The binder covers a patch of a DUF3223 domain-containing protein from Streptomyces phaeochromogenes where helices meet strands and loops. It is a mixed surface, with aromatic rings set among small, polar and charged side chains.

Target sequence: MAKVWVGTREFPSKASVTAEYQRILAKYPGDAAAVPAGSQRVTGSDDEAFIRDLIASHPDIVEKTGSGIDHFEVRHYDFGTRGVCLVRTDGTDIDVSLPWSVKHLPTTPPQ

The starting design is a helical minibinder of 83 residues: QSLLELLYEIFDDEEEREIILEILSEVAEEFYEKGGAEHVVEYLSLIDELVFEYFPKASEKKFNEYRSFLNKALLELIEEAEQ

Predicted complex (target, then binder):
């Protein structure tokens, strides 16, 4: 298992990053019965910083950011999974795949 | 609609269908070893890693389709085991 980095934070594997973001998203349960509309804003500053650092690895993050990131929301999808919606400063929003972001995490230390 | 019928509706490529079935078998085996539904987060991580391994060149759209199908199949297996 190759080590990966989320921002400057080292993780022993992609699976360990997956476990960490799932732990974070579980703090924002929203209304799971209202799929997909039952979302909850990410309010913890450390949680928000981790999500920002994680999605920075998404290949299309520049396009997805658009006007700028205002905040994140945790949304529920089919089959009981949680994901992140990026809400832009102009009020539009877009889903950002965290599993896809994990796939593209750097395997070398930041520098 | 059965998971096999859905498999044939979603995945046109015979090679993709065979890979998905192999992943389902691996996930089911890991689920049995982990002792059931309390490991939901762990099986989601397993699904992601197996899709990374078996489909390293997949587009994001295809990756999400594979994950969605596997999650559905696994949730149905869990529901059946709890009856």
């Amino acid at each position: 298992m190759a080590k990966v980095w989320v921002g400057t934070r080292e993780f022993p594997s992609k699976a360990s990053v997956t476990a960490e973001y799932q732990r974070i998203l579980a703090k924002y349960p929203g209304d799971a019965a209202a799929v997909p509309a039952g979302s909850q804003r990410v309010t913890g500053s450390d949680d928000e910083a981790f999500i920002r650092d994680l999605i920075a690895s998404h290949p299309d993050i520049v396009e997805k950011t658009g006007s700028g990131i205002d905040h994140f929301e945790v949304r529920h999808y089919d089959f009981g999974t949680r994901g992140v919606c990026l809400v832009r400063t102009d009020g539009t929003d877009i889903d950002v795949s965290l599993p896809w972001s994990v796939k593209h995490l750097p395997t070398t230390p930041p520098q | 609609q059965s998971l096999l019928e859905l498999l044939y509706e979603i995945f046109d490529d015979e090679e993709e269908r065979e890979i998905i079935l192999e992943i389902l078998s691996e996930v089911a085996e890991e689920f049995y070893e982990k002792g059931g539904a309390e490991h939901v987060v762990e099986y989601l991580s397993l699904i992601d890693e197996l899709v990374f391994e078996y489909f390293p060149k997949a587009s994001e759209k295809k990756f999400n389709e594979y994950r969605s199908f596997l999650n559905k199949a696994l949730l149905e297996l869990i529901e059946e085991a709890e009856q």

At the outset, binder helix 3 meets target Q22, T81 and K103, while helix 4 reaches target H58, F79, P99 and W100. Each variant is made from the template, the best design up to that point, and is compared with it. All structures and outcomes here are computed, and none has been confirmed by experiment.

## Variant 1: L44Y+S45R+D48N

These mutations lie in binder helix 3. L44 rests against target T81, S45 grazes target A15 and T18, and D48 grazes target T18 and P99. Placed in the binder, the set weakens predicted binding, and the template stays.

The variant has no reliable placement on the target, so its contacts cannot show which mutation is responsible.

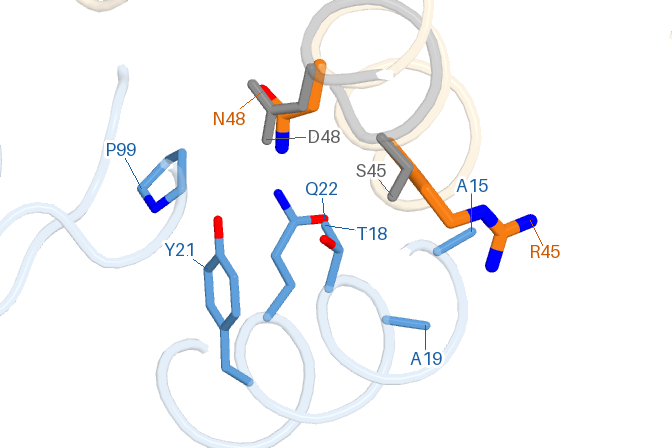
S45R and D48N near target A15, T18 and P99, with old side chains in gray, new ones in orange and target residues in blue. Each close-up shows one of several predicted models, with close polar atoms joined by dashes; the text counts only contacts that most of the models share.

## Variant 2: I10S+L44Y+D48N

The same mutations at binder L44, beside target T81, and D48, near target T18 and P99, now accompany one at I10, a helix 1 residue with no steady target contact. With these in place, the binder is predicted to hold the target more loosely, and the template is unchanged.

Again no definite arrangement emerges. The shared L44Y+D48N pair is a natural suspect, although neither member is tested alone.

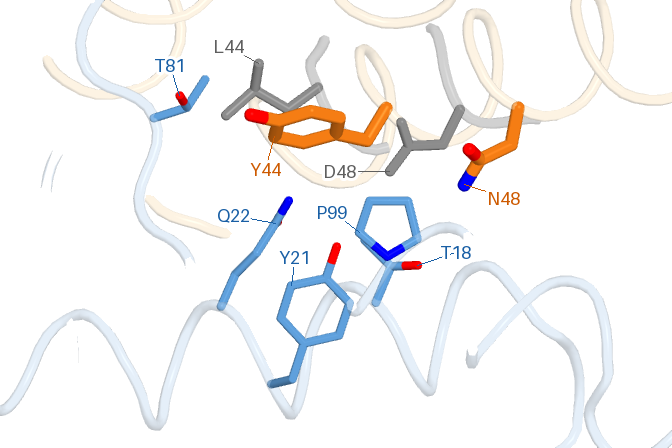
L44Y and D48N with target T18, Q22, T81 and P99.

## Variant 3: K72Y

Binder K72, in helix 4, lies against the ring of target F79. K72Y likely makes a looser binder than the template and is dropped.

Tyrosine could in principle pair with phenylalanine, but the modelled complex is too uncertain to show such a pairing or to explain the loss.

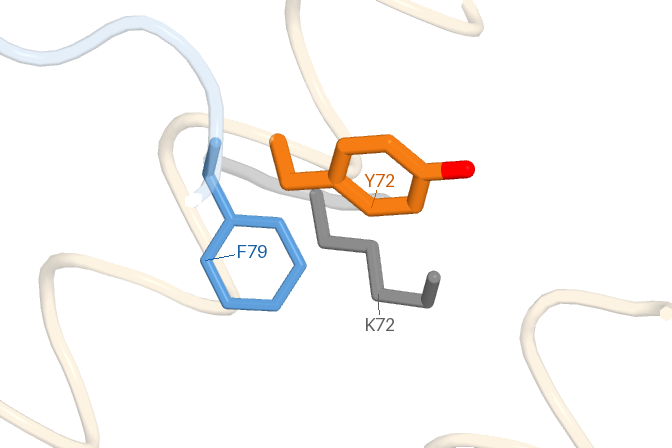
K72Y beside target F79.

## Variant 4: D48E

This mutation keeps the charge of binder D48, which brushes target T18 and P99, and adds one methylene group. The calculations indicate that D48E disfavors complex formation, so aspartate stays.

No dependable contacts are available for the glutamate. Since the variants containing D48N also lose ground, this position may prefer a side chain that is both short and acidic.

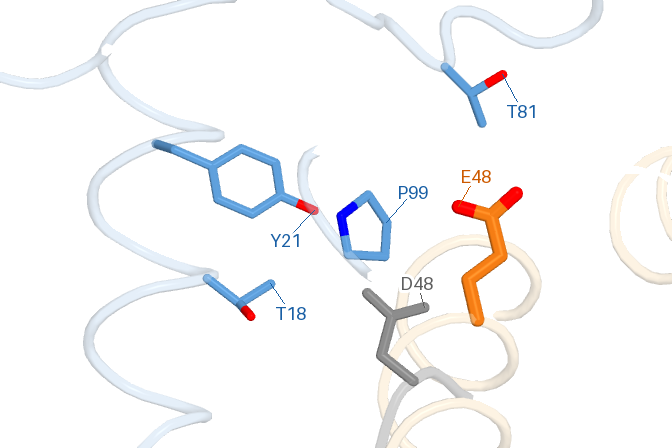
D48E among target T18, Y21, T81 and P99.

## Variant 5: S25N

Binder S25 sits in helix 2 and has no lasting contact with the target. The verdict on S25N is likely worse binding, and the starting design remains the template.

The binder's position becomes uncertain, and the interface contacts offer no explanation.

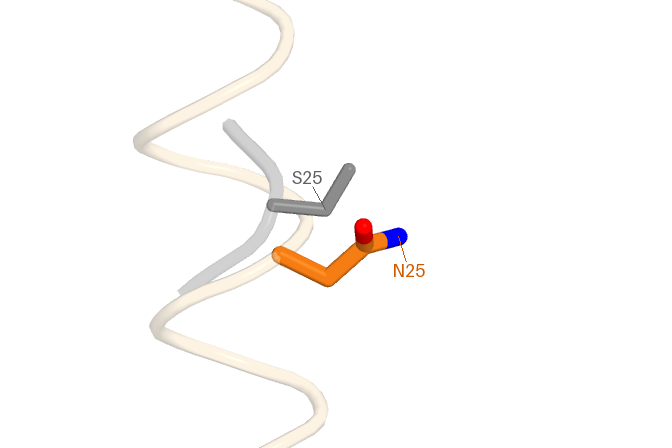
S25N, with no target residue close enough to be drawn.

## Variant 6: L44Y+F52D+R67F

In binder helix 3, L44 touches target T81 and F52 lies along target K103. In helix 4, R67 meets target P99. Owing to these mutations together, the predicted complex strengthens greatly, and this variant becomes the template.

The binder shifts on the target. Y44 now covers target A15, T18 and A19, D52 forms a salt bridge with target K103, and F67 sits against target T18 and P99. Elsewhere, binder V41 moves from target Q22 to A15 and S16, while target F79 loses binder L75 and gains binder I10.

Each new pairing makes chemical sense. Small residues on a helix leave room for a broad ring, a carboxylate complements lysine, and proline offers a nonpolar face to phenylalanine. All may contribute, but their shares cannot be separated. L44Y also appears in two losing variants, so its value may depend on its partners.

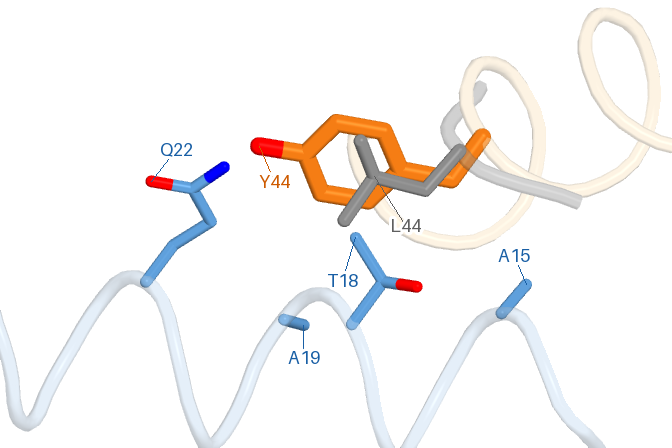
L44Y with target A15, T18, A19 and Q22, the old binder laid onto the new pose.

## Variant 7: N71Q

Binder N71, in helix 4, only just reaches target Q22. Lengthening this amide side chain weakens predicted binding sharply, and the mutation is not kept.

Q71 lies against target T81 instead. The extra reach may carry the amide away from a useful position near target Q22, though so light an original contact hardly explains the size of the loss.

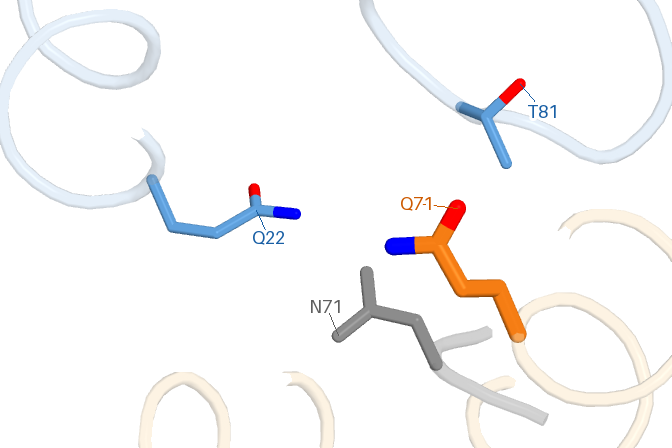
N71Q with target Q22 and T81.

## Variant 8: N64S

Binder N64, also in helix 4, forms a hydrogen bond with target S97. Once serine takes its place, the binder is predicted to grip the target more tightly, and N64S joins the template.

S64 keeps the hydrogen bond to target S97. Because the partner is the same, the gain probably comes from fit: a compact hydroxyl may supply the bond with less crowding and less flexibility to give up.

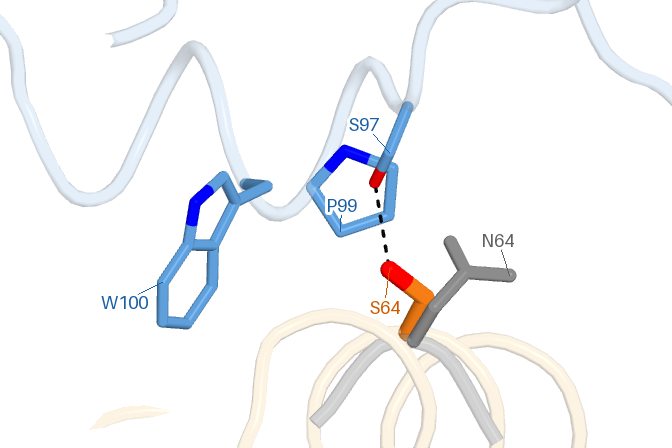
N64S beside target S97, P99 and W100.

## Variant 9: D48N+N71Q+K72Y

In the current template, binder D48 skims target K14 and A15, N71 forms a hydrogen bond with target Q22, and K72 brushes target F79. The combination likely makes a far looser binder and is set aside.

N48 has no steady contact, and Q71 retains only a glancing one with target Q22. Binder Y72 and F69 both settle against target F79, yet this added aromatic contact does not rescue the variant. The lost hydrogen bond is a plausible cause, consistent with the cost of N71Q alone.

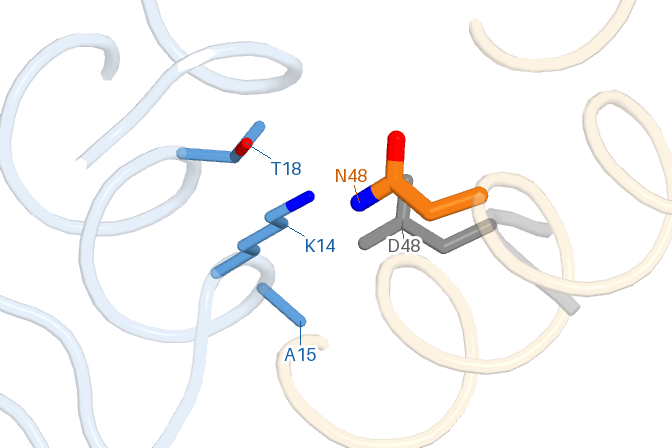
D48N near target K14, A15 and T18.

## Variant 10: P56E

Binder P56 lies in the loop between helices 3 and 4. Its backbone bonds to target K103 in the starting design, but it has no steady contact in the template. The calculations indicate that P56E strongly disfavors complex formation, so proline stays.

The variant finds no well-defined position on the target. Proline restricts backbone motion, and the loop may need that stiffness to align the two helices. The added charge could also matter.

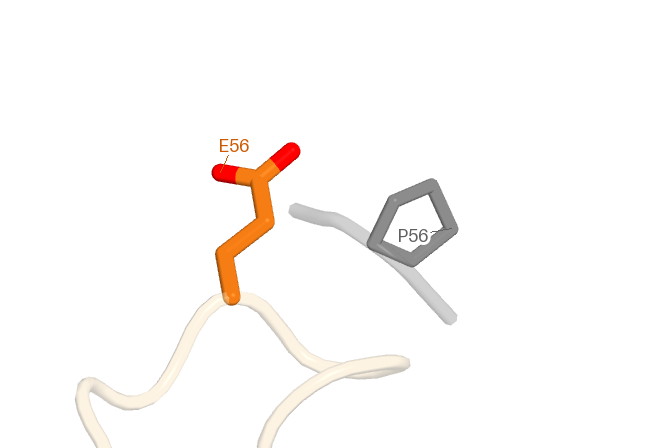
P56E laid onto the earlier design's pose, with no target residue close enough to be drawn.

## Variant 11: E60M

Binder E60, in helix 4, forms a hydrogen bond with target H58 and lies against target S97 and W100, close to the like charge of target D60. In short, E60M likely means much worse binding, and it is discarded.

The modelled arrangement becomes unreliable. Methionine removes the possible repulsion but cannot replace the carboxylate as a hydrogen bond partner, which appears to matter more.

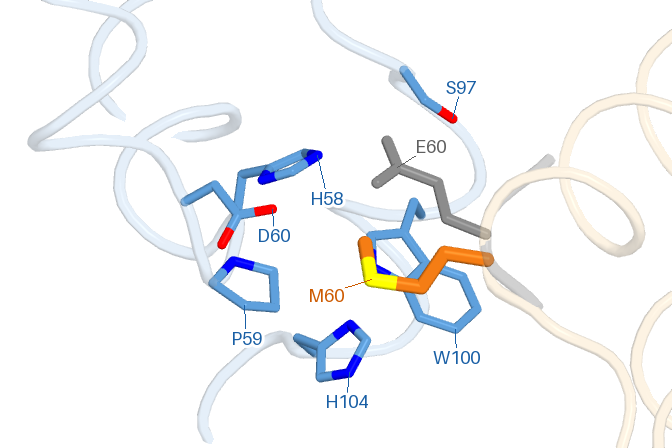
E60M laid onto the earlier design's pose, near target H58, D60, S97 and W100.

## Variant 12: V41N+F63L+K72E

Binder V41 touches target A15 and S16, F63 nestles among target P99, W100 and K103, and K72 grazes target F79. With these mutations the predicted complex weakens greatly, and the template stands.

The new contacts cannot be assigned with confidence. A polar group at position 41, the missing ring at 63 and the reversed charge at 72 could each contribute.

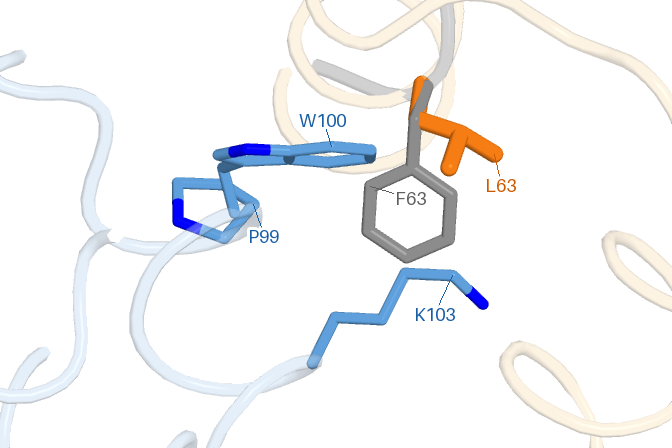
F63L with target P99, W100 and K103.

## Variant 13: L6F+Y44E+E60I

Binder L6, in helix 1, touches target F79, Y44 spans target A15, T18, A19 and Q22, and E60 bonds to target H58. This set of mutations severely weakens predicted binding and is not carried forward.

No trustworthy placement results. Removing both a broad ring and a hydrogen bond partner is a likely cause, and the effect of L6F remains unknown.

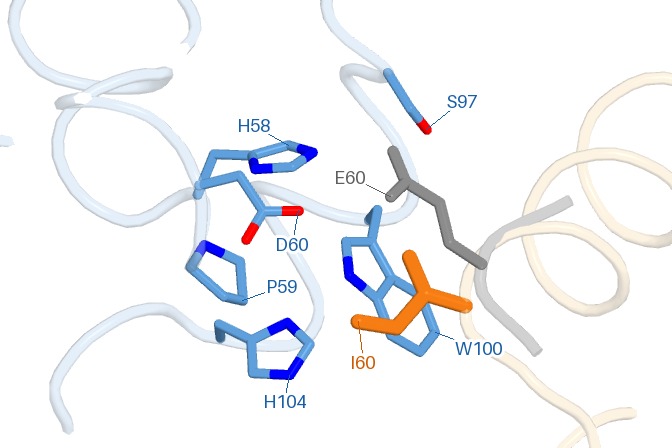
E60I laid onto the earlier design's pose, near target H58, D60, S97 and W100.

## Variant 14: I10M+Y44V+F63Y

Binder I10 contacts target F79, Y44 covers the target helix from A15 to Q22, and F63 meets target P99, W100 and K103. Once these are mutated, the binder is expected to bind much more loosely, so the template is retained.

M10 and Y63 keep the partners of the residues they replace, whereas V44 merely grazes target T18. Valine is probably too short to cover that helix, although the new hydroxyl at position 63 may also carry a cost.

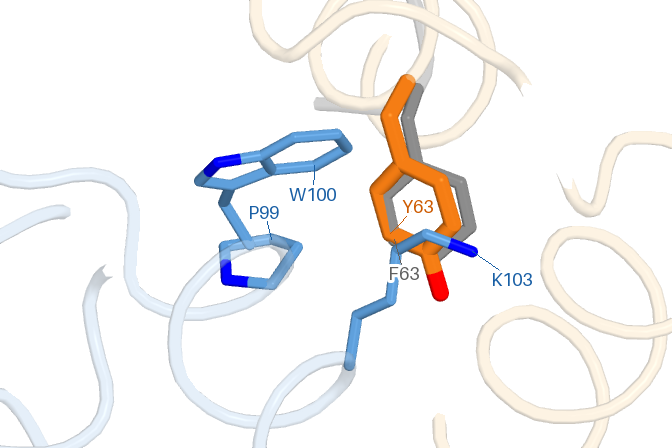
F63Y with target P99, W100 and K103.

## Variant 15: E60D

This mutation shortens binder E60, the partner of target H58, S97 and W100, while keeping its charge. E60D likely makes a far looser binder than the template and is rejected.

The aspartate still bonds to target H58, touches target W100 and lies near target D60, but its contact with target S97 is gone. Charge alone thus seems insufficient. Glutamate's length may let it reach the histidine comfortably while filling the space beside the serine.

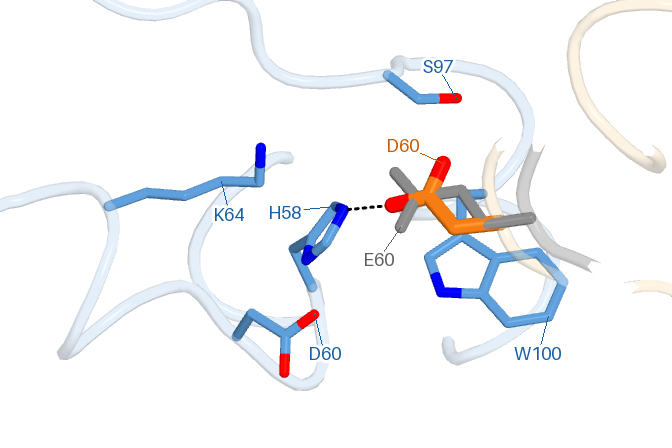
Binder E60D among target H58, D60, K64, S97 and W100.

## Variant 16: E60D+F63Y+F67P

All three sites are in binder helix 4, where E60 bonds to target H58, F63 touches target P99, W100 and K103, and F67 meets target T18 and P99. The calculations indicate that the combination strongly disfavors complex formation, and it is dropped.

The binder no longer has a clear placement. E60D is already costly alone, and proline at position 67 removes a ring and probably distorts the helix.

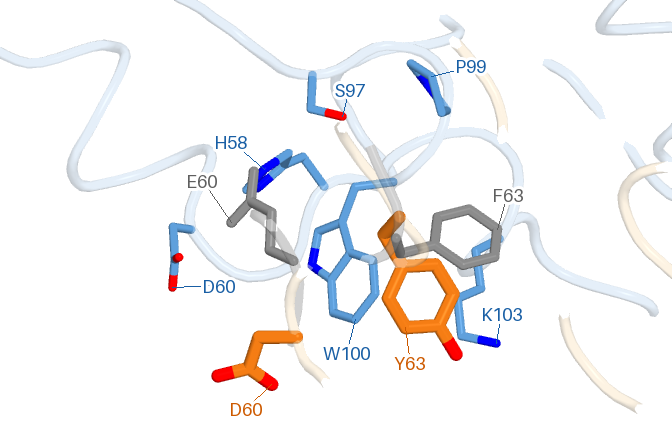
E60D and F63Y laid onto the earlier design's pose, near target H58, P99, W100 and K103.

## Variant 17: I10S+S45R+E65K

Binder I10 rests on target F79, S45 lightly touches target M1 and A15, and E65, in helix 4, has no steady contact. The verdict is likely better binding, and the variant becomes the template.

R45 lies against target M1. S10 still touches target F79, now joined by binder K65, F11 and F69. Arginine and lysine have long hydrocarbon stems that suit nonpolar partners, and a smaller residue at position 10 may let its neighbors close around the ring. No single mutation can be credited. I10S and S45R each appear in an early losing variant, with different partners and on the starting template.

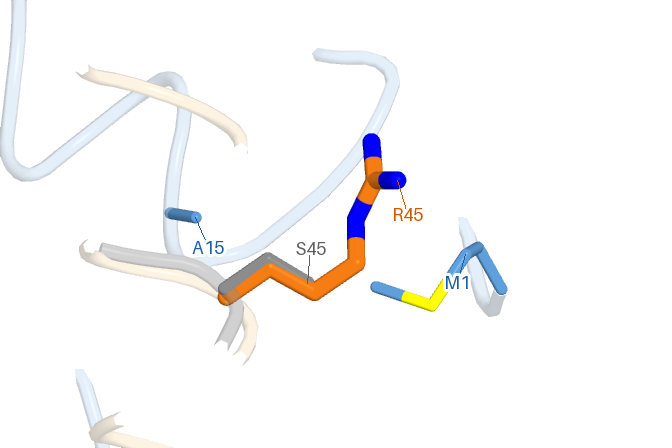
S45R with target M1 and A15.

## Variant 18: F63Y

This mutation adds a hydroxyl to binder F63, which sits among target P99, W100 and K103. Owing to F63Y, the predicted complex weakens greatly, and phenylalanine stays.

The variant's placement is unresolved. The site may lack room or a bonding partner for the hydroxyl, which would fit the losses of both combinations containing F63Y.

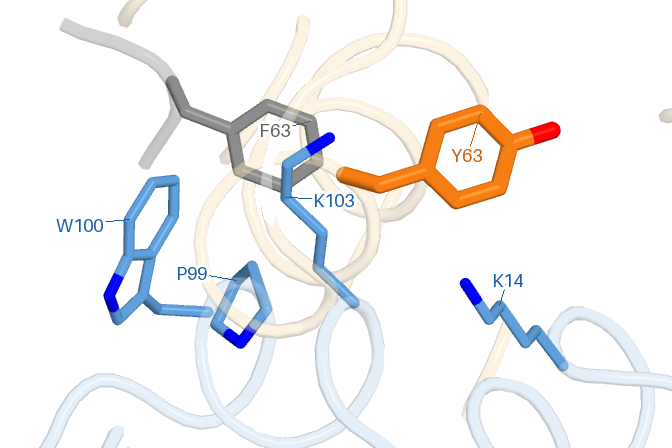
F63Y laid onto the earlier design's pose, near target K14, P99, W100 and K103.

## The design and its target

The best design is variant 17, which carries I10S+L44Y+S45R+F52D+N64S+E65K+R67F relative to the start. It is predicted to bind far better than the starting design, and its interface is modelled with confidence.

Final sequence: QSLLELLYESFDDEEEREIILEILSEVAEEFYEKGGAEHVVEYYRLIDELVDEYFPKASEKKFSKYFSFLNKALLELIEEAEQ

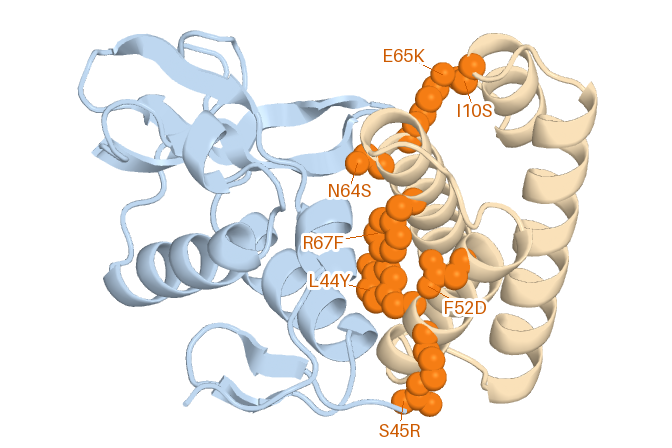
The whole final complex, with the target in pale blue, the binder in pale orange and side chains that differ from the start as orange spheres.

The predictions favor aromatic rings over the target's helices: binder Y44 across target A15, T18, A19 and Q22, binder F67 on target T18 and P99, and binder F63 among target P99, W100 and K103. Beside them, binder V41 gives target A15 and S16 a small nonpolar partner, and the long R45 reaches target M1. Target F79 is enclosed by a mixed group of binder residues: L6, S10, F11, K65, S68, F69 and K72.

At the polar positions, the predictions favor a particular reach as well as a particular chemistry. The binder fares best with glutamate at 60 for target H58, serine at 64 for target S97, aspartate at 52 for target K103, and asparagine rather than glutamine at 71.

They argue against a hydroxyl on binder F63, a shorter or nonpolar residue at 60, and glutamate in place of the loop residue P56. On less direct evidence, from combined mutations or the starting template, they also discourage removing the rings at 44, 63 and 67 or altering S25, D48 and K72. Even conservative mutations call for care on this surface, where one methylene or hydroxyl group can cost much of the predicted binding.